Student: The target is a gammaproteobacterial molybdopterin synthase sulfur carrier subunit, and the site mixes charged side chains with leucines and a tryptophan. How does an antibody Fv satisfy the charges while covering the greasy surface between them?

The target sequence is MIKVLFFAQVRELLGTDSLTLDPRGLTTVEAVRQQLIARGDRWALALEEGKLLAAVNQTLTSFDHPLVSGDEVAFFPPVTGG

The starting Fv is VH: EVQLVQSGAEVKKPGASVKVSCKASGYTLTGVQIYWVRQAPGQGLEWIGEIYTDDNNTNFNEKFKSRATLTVDTSTSTAYLELSSLRSEDTAVYYCARVGKDVYWGQGTLVTVSS VL: DIQMTQSPSSLSASVGDRVTITCKASQNIRHLVAWFQQKPGKAPKGLIRSTNILLSGVPSRFSGSGSGTDFTLTISSLQPEDFATYYCQQDYPVPPTFGQGTKVEIK

Structure prediction before any mutation:
């Protein structure tokens, strides 16, 4: 299983702080983002590329970072003023 | 063609509970988002809550959070809304909807709450 | 919760008319507006999502526009099957809320 965490504005927009996904077909962080975006327009807005950072197992990563079962992916906005 | 078929009309007394079913035909309820919405007679639409069928995560309108339960049985492709502690103002048509790139609505279930 | 206020509450129009319905949100909801059509005794039918994206099978005479707090549904040439009540809905953030509806009646 892959655990996904949402922080700050991402969590607030989605109305949830976490979920768990079946790892089949989820080979990268980008694959996870694409699967979640397909849920609907609220998800597409919250996970909009260019305004989103990711971490795998508490280490900041690129969206190309590979995933394996048991990984934890976090999505959060950049820390910027206003 | 995707079709959502809901259970039949119900008449309940105040204080009782009701459980409305929403069965998908021609499509499974895996990996989708289900909304529950109601419409009181002569009134507009009111969102009750949502459930994601892949992880069973739910969000509710605070008005219903203490009284509503949403579940999905993926083996039967059926979603359920249970509403407890019914009051006369809960009289409405209750709809399920599958929401995504397209939207499919059930035919509605009239729930009448009267003494 | 975000209030969605529709204008007008009702209107009368003839076949072939251009019809415009507006929806105002009580705060910025970005582009997360959907529009629905409902005929008496029937379930709602989706028309538009994300302000201006037509759902499958929806005629091109329907269009949407707007951003932020002010949104518009337009029917370019009203047809007999378009007499119905129309609702806007915001989906930003939870809970989604609906406008009170606009009834479009035959003149």
């Amino acid at each position: 299983m892959i655990k996904v965490l949402f922080f700050a504005q991402v969590r607030e927009l989605l109305g949830t702080d976490s979920l768990t996904l079946d790892p089949r077909g989820l080979t990268t962080v980008e694959a996870v983002r694409q699967q979640l975006i397909a849920r609907g327009d609220r998800w597409a807005l919250a996970l909009e590329e260019g305004k989103l950072l990711a971490a795998v197992n508490q280490t900041l990563t690129s969206f190309d970072h590979p995933l394996v079962s048991g990984d934890e992916v976090a999505f959060f906005p950049p820390v910027t003023g206003g | 063609e995707v079709q959502l078929v809901q259970s039949g009309a119900e008449v309940k007394k105040p204080g009782a509970s009701v459980k409305v079913s929403c069965k998908a035909s021609g499509y499974t309820l895996t990996g989708v988002q289900i909304y529950w919405v109601r419409q009181a007679p002569g009134q507009g639409l009111e969102w009750i809550g949502e459930i994601y069928t892949d992880d069973n995560n739910t969000n509710f309108n605070e008005k219903f959070k203490s009284r509503a339960t949403l579940t999905v049985d993926t083996s039967t492709s059926t979603a359920y809304l249970e509403l407890s502690s019914l009051r006369s103002e809960d009289t409405a048509v209750y709809y399920c909807a599958r929401v995504g790139k397209d939207v499919y609505w059930g035919q509605g279930t009239l729930v009448t709450v009267s003494s | 919760d975000i209030q969605m206020t529709q204008s007008p509450s009702s209107l009368s129009a003839s076949v072939g008319d251009r019809v415009t319905i507006t929806c105002k949100a009580s705060q910025n909801i970005r582009h997360l507006v959907a529009w629905f059509q409902q005929k008496p005794g029937k379930a709602p039918k989706g028309l538009i999502r994300s302000t201006n994206i037509l759902l499958s099978g929806v005629p091109s005479r329907f269009s949407g526009s707007g951003s932020g707090t002010d949104f518009t549904l337009t029917i370019s040439s009203l047809q007999p099957e378009d007499f119905a009540t129309y609702y806007c809905q915001q989906d930003y953030p939870v809970p989604p809320t609906f406008g009170q509806g606009t009834k479009v009646e035959i003149k």

Tutor: We can weigh that mutation by mutation, numbering each chain sequentially. All structures and binding outcomes here are computed, and none is measured. Initially, target Arg42 is held by heavy-chain Glu50, Tyr35 and Tyr52 and light-chain Asp91. Target Arg39 pairs with heavy-chain Asp54 and Asp55, and target Asp41 with light-chain Arg49.

Student: How would you rate heavy-chain D54I + light-chain L32Y?

Tutor: Very harmful, the prediction says, so the start remains the running best. Asp54 has a salt bridge to target Arg39, and Leu32 nestles against target Asp41, Arg42 and Leu45. The candidate has no reliable docked structure, so lost charge and added bulk are both suspects.

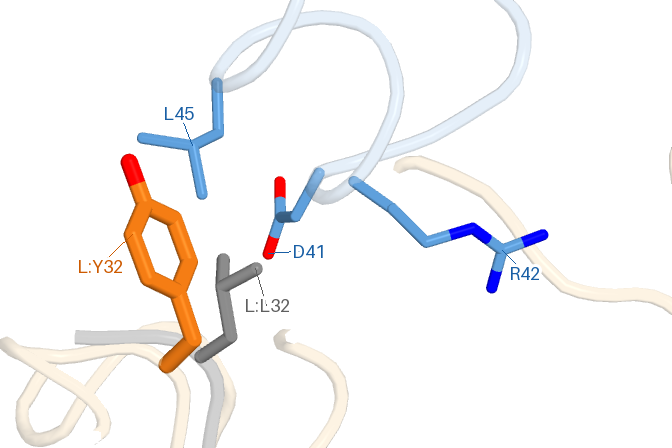
Light-chain L32Y by target Asp41, Arg42 and Leu45, with the old side chain gray, the new orange and the target blue. The close-ups each come from a single predicted structure, whose polar contacts are dashed; the discussion ignores those that don't recur across predictions.

Student: Does heavy-chain N57L + light-chain P93K do anything to binding?

Tutor: Yes, it strengthens predicted binding and becomes the running best. In CDR-H2, Asn57's hydrogen bond to target Thr16 gives way to leucine packing on Thr16 and Trp43. Lys93, like the proline, only grazes target Glu12 and Leu13, while light-chain Arg30 gains a salt bridge to target Glu48. Nonpolar burial may help, but neither mutation can claim sole credit.

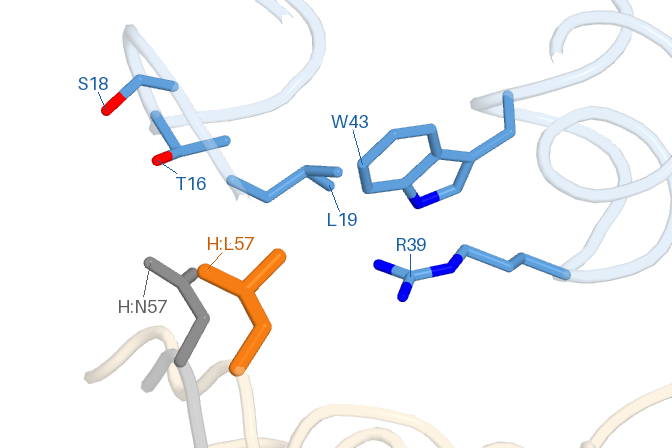
Heavy-chain N57L with target Thr16, Ser18, Leu19, Arg39 and Trp43.

Student: Is heavy-chain E50W + N59Q predicted to strengthen or weaken binding?

Tutor: To weaken it, so we drop it. Trp50 lies against target Arg42 but cannot replace Glu50's salt bridge, and heavy-chain Tyr35 loses its hydrogen bond there. Gln59 gives up Asn59's bond to the target Leu14 backbone and scarcely reaches Gly15. I suspect the lost charge, though the effects are entangled.

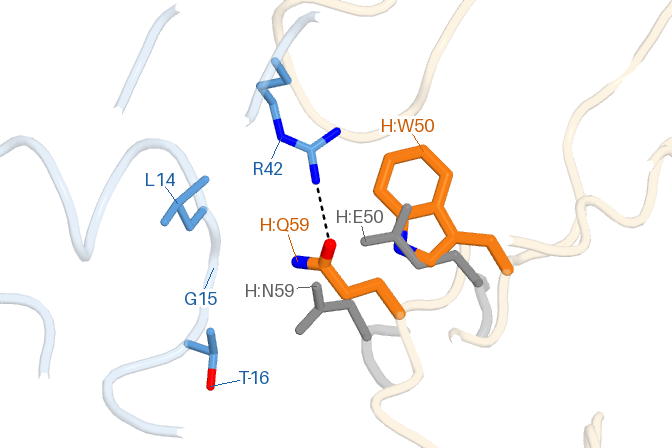
Heavy-chain E50W + N59Q with target Leu14, Gly15, Thr16 and Arg42.

Student: Is light-chain L32F expected to increase affinity?

Tutor: No, a large decrease is expected, and it is discarded. Leucine's fit against target Asp41, Arg42 and Leu45 gives way to no dependable binding pose. This CDR-L1 spot probably lacks room for a ring, which could also explain the tyrosine candidate.

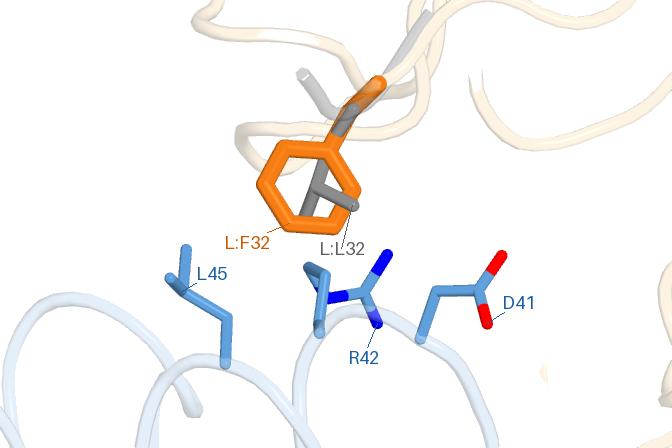
Light-chain L32F with target Asp41, Arg42 and Leu45.

Student: What is your rating of heavy-chain Q33F?

Tutor: Beneficial in the model, making it the running best. This CDR-H1 glutamine hardly meets target Arg39 and Arg42, whereas phenylalanine packs against target Trp43. Heavy-chain Tyr52 loses its hydrogen bond and packing with that tryptophan, so the new aromatic contact apparently outweighs both.

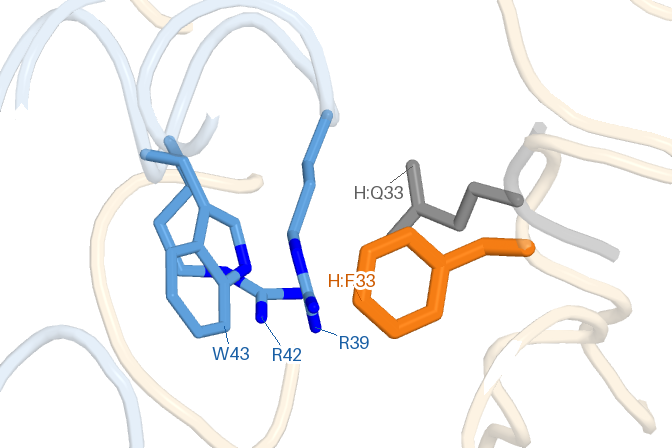
Heavy-chain Q33F with target Arg39, Arg42 and Trp43.

Student: Does heavy-chain Y52W + light-chain Y92N affect binding?

Tutor: Yes, predicted binding weakens, and we keep neither. Trp52 rests on target Arg39 as tyrosine does. In CDR-L3, Tyr92 bonds to target Gln9 and covers Leu13 and Leu45, while asparagine only brushes those leucines. The light-chain Arg30 bridge to target Glu48 also goes. New contacts from light-chain His31 and Val94 evidently fail to compensate, and uncovering the leucines is a plausible cost.

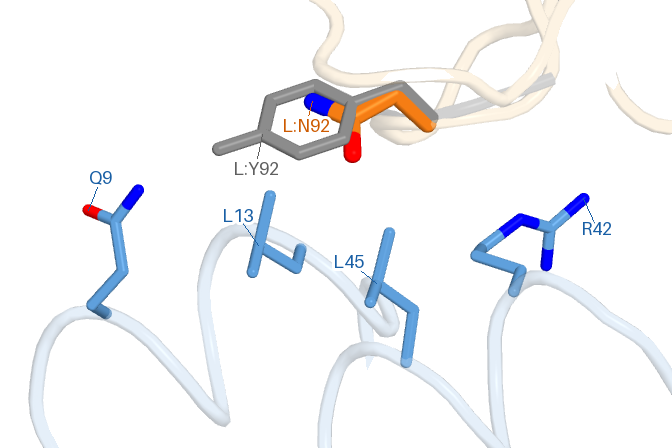
Light-chain Y92N with target Gln9, Leu13, Arg42 and Leu45.

Student: Should heavy-chain N59I strengthen or weaken binding?

Tutor: It is predicted to strengthen it, and becomes the running best. Asparagine's bond to the target Leu14 backbone goes, and isoleucine lies across Gly15 and Thr16. Heavy-chain Leu57 now reaches target Leu19, while light-chain Val94 packs on target Leu14 and makes a backbone hydrogen bond with Leu13. A nonpolar branch seems to let the neighbors settle closer.

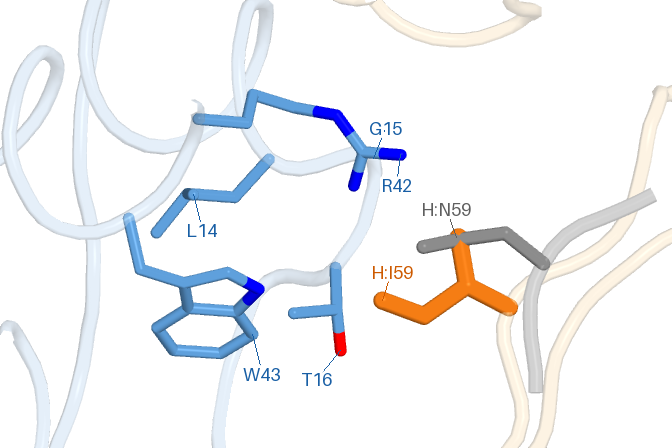
Heavy-chain N59I with target Leu14, Gly15, Thr16, Arg42 and Trp43.

Student: Would you expect more affinity from heavy-chain L57Y + light-chain R49V?

Tutor: No, a steep drop is expected, so the running best stands. Tyr57 keeps leucine's contacts with target Leu19 and Trp43 and adds packing and a hydrogen bond at Thr16, which heavy-chain Ile59 stops touching. Val49 forfeits the framework arginine's salt bridge to target Asp41 and makes no lasting contact. That loss is the likelier cause, though it is not isolated.

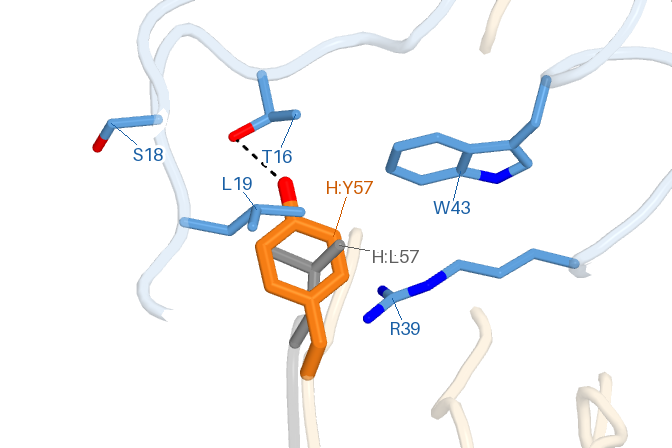
Heavy-chain L57Y with target Thr16, Ser18, Leu19, Arg39 and Trp43.

Student: How does heavy-chain I59V rate?

Tutor: Neutral, most likely, by prediction, so isoleucine stays. The shorter valine keeps target Gly15 but lets go of Thr16, suggesting that a branched nonpolar group matters more than the extra reach.

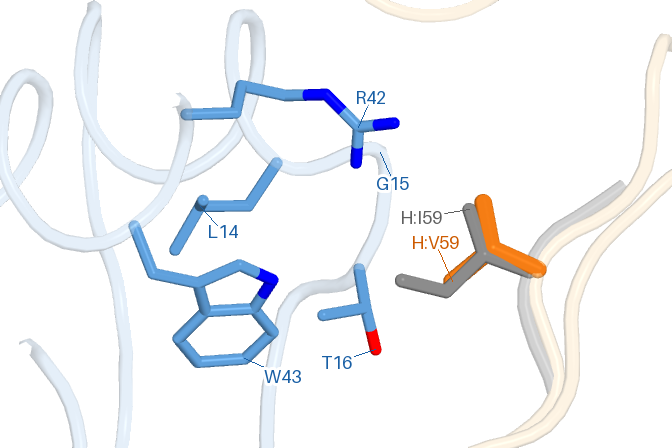
Heavy-chain I59V with target Leu14, Gly15, Thr16, Arg42 and Trp43.

Student: Does heavy-chain Y35W change binding at all?

Tutor: Not really; it is modelled as neutral and is not kept. Tyrosine's hydrogen bond to target Arg42 becomes a glancing contact. Light-chain Asp91 gains packing on that arginine and light-chain Tyr92 bonds to target Gln9, perhaps offsetting the loss.

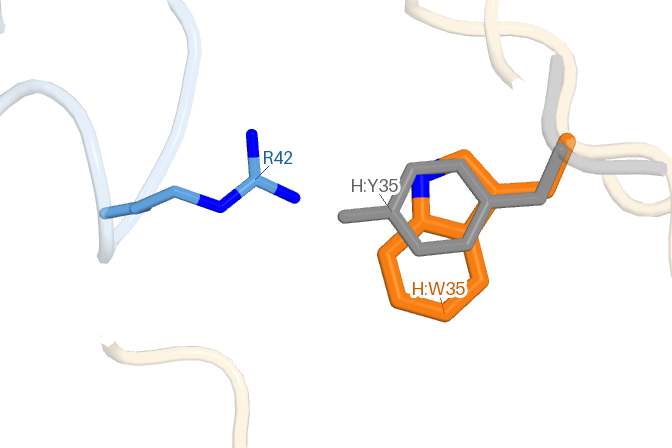
Heavy-chain Y35W with target Arg42.

Student: Is light-chain L32I predicted to tighten or loosen binding?

Tutor: Neither; predicted binding stays about the same, and leucine remains. Isoleucine holds target Asp41 and Leu45 but loses Arg42. Unlike the rings, it matches leucine's volume, which supports the idea of a size limit.

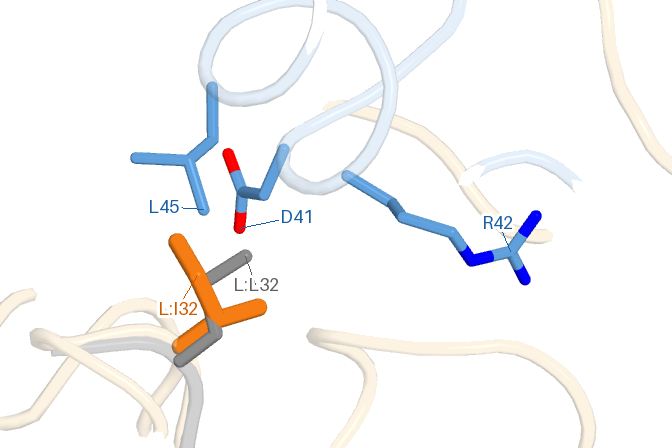
Light-chain L32I with target Asp41, Arg42 and Leu45.

Student: Is affinity expected to rise with heavy-chain Y52D + light-chain S50N?

Tutor: No, it is expected to fall, and both are set aside. Asp52 swaps ring packing on target Arg39 for a salt bridge. Asn50 keeps serine's hydrogen bond to target Asp41 and adds packing, and light-chain Arg30 is no longer close to the like-charged target Lys51. These look like gains, so the contacts don't readily explain the result. Perhaps Arg39, already offered acids, benefits more from a ring.

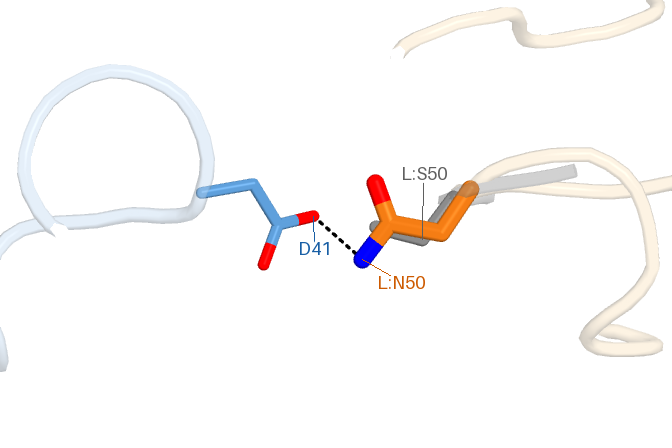
Light-chain S50N with target Asp41.

Student: Could you rate heavy-chain Y35F?

Tutor: Neutral, as computed, so tyrosine is retained. Removing the hydroxyl ends the hydrogen bond to target Arg42, leaving little contact, while light-chain Asp91 again packs on the arginine. As with tryptophan, that bond appears dispensable.

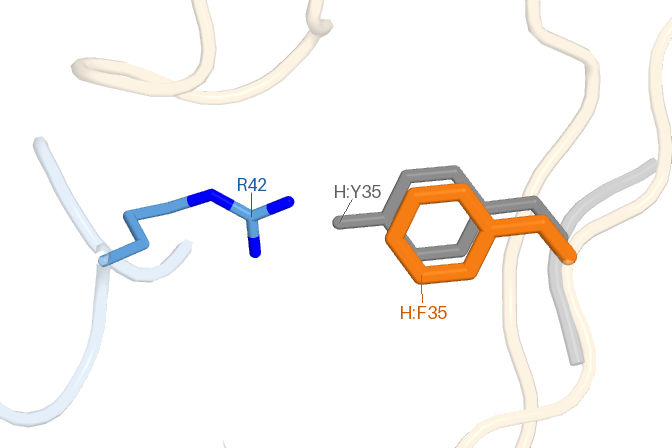
Heavy-chain Y35F with target Arg42.

Student: Does heavy-chain E50R make a difference?

Tutor: Yes, it sharply weakens predicted binding and is rejected. The salt bridge to target Arg42 becomes a meeting of positive charges. Arg50 bonds to the target Leu14 backbone, and the light-chain Asp91 backbone bonds to Arg42, but heavy-chain Tyr35, Leu57 and Ile59 each lose a contact. Together with the tryptophan candidate, this suggests that position 50 needs its acid.

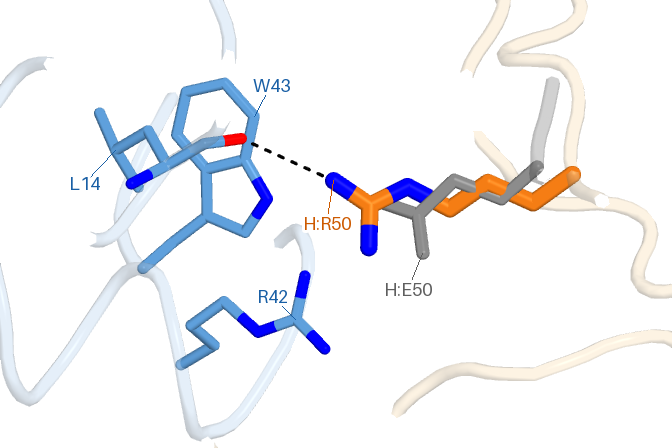
Heavy-chain E50R with target Leu14, Arg42 and Trp43.

Student: Which way is light-chain Y92F predicted to move binding?

Tutor: Neither way; predicted binding is roughly level, so Tyr92 stays. Phenylalanine covers target Leu13 and Leu45 just as tyrosine does, and light-chain Arg30's separation from target Lys51 brings no evident gain. The ring seems to matter more than its hydroxyl.

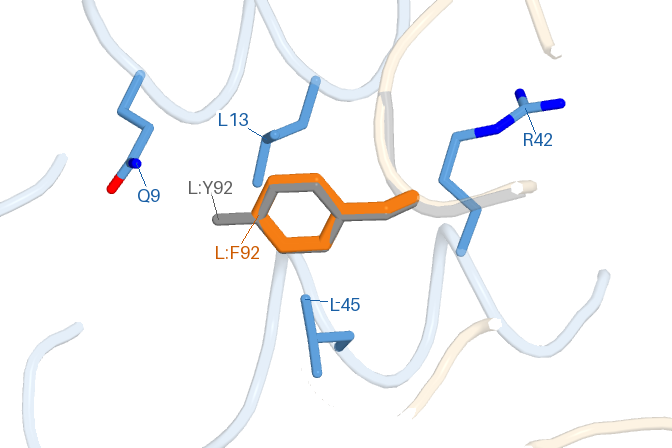
Light-chain Y92F with target Gln9, Leu13, Arg42 and Leu45.

Student: Which design comes out best overall?

Tutor: The one with heavy-chain Q33F + N57L + N59I and light-chain P93K. It is predicted to bind far better than the start, with a confidently modelled interface.

Its sequence is VH: EVQLVQSGAEVKKPGASVKVSCKASGYTLTGVFIYWVRQAPGQGLEWIGEIYTDDNLTIFNEKFKSRATLTVDTSTSTAYLELSSLRSEDTAVYYCARVGKDVYWGQGTLVTVSS VL: DIQMTQSPSSLSASVGDRVTITCKASQNIRHLVAWFQQKPGKAPKGLIRSTNILLSGVPSRFSGSGSGTDFTLTISSLQPEDFATYYCQQDYKVPPTFGQGTKVEIK

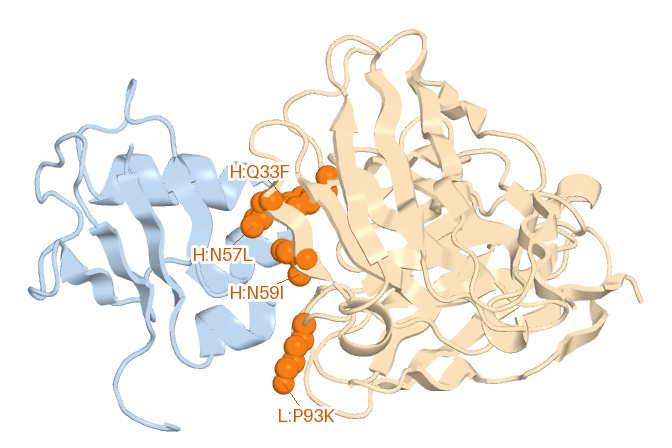
The final complex, with the target pale blue, the binder pale orange and the mutated side chains as orange spheres.

Student: So what does this target want from a binder?

Tutor: The predictions favor matched charges bordered by nonpolar packing. Keep heavy-chain Glu50 and light-chain Asp91 on target Arg42, heavy-chain Asp55 and a ring at 52 on target Arg39, and light-chain Arg49 and Ser50 on target Asp41. Of these, only Glu50 is changed on its own, so the others are less certain.

Around them, the predictions favor heavy-chain phenylalanine at 33 and leucine at 57 against target Trp43, and isoleucine or valine at 59 over target Gly15. The light chain does well with a ring at 92 over target Leu13 and Leu45, and leucine or isoleucine at 32. The hydroxyls of heavy-chain Tyr35 and light-chain Tyr92 look optional. Avoid rings at light-chain 32, a positive charge at heavy-chain 50, and trading established salt bridges for nonpolar side chains.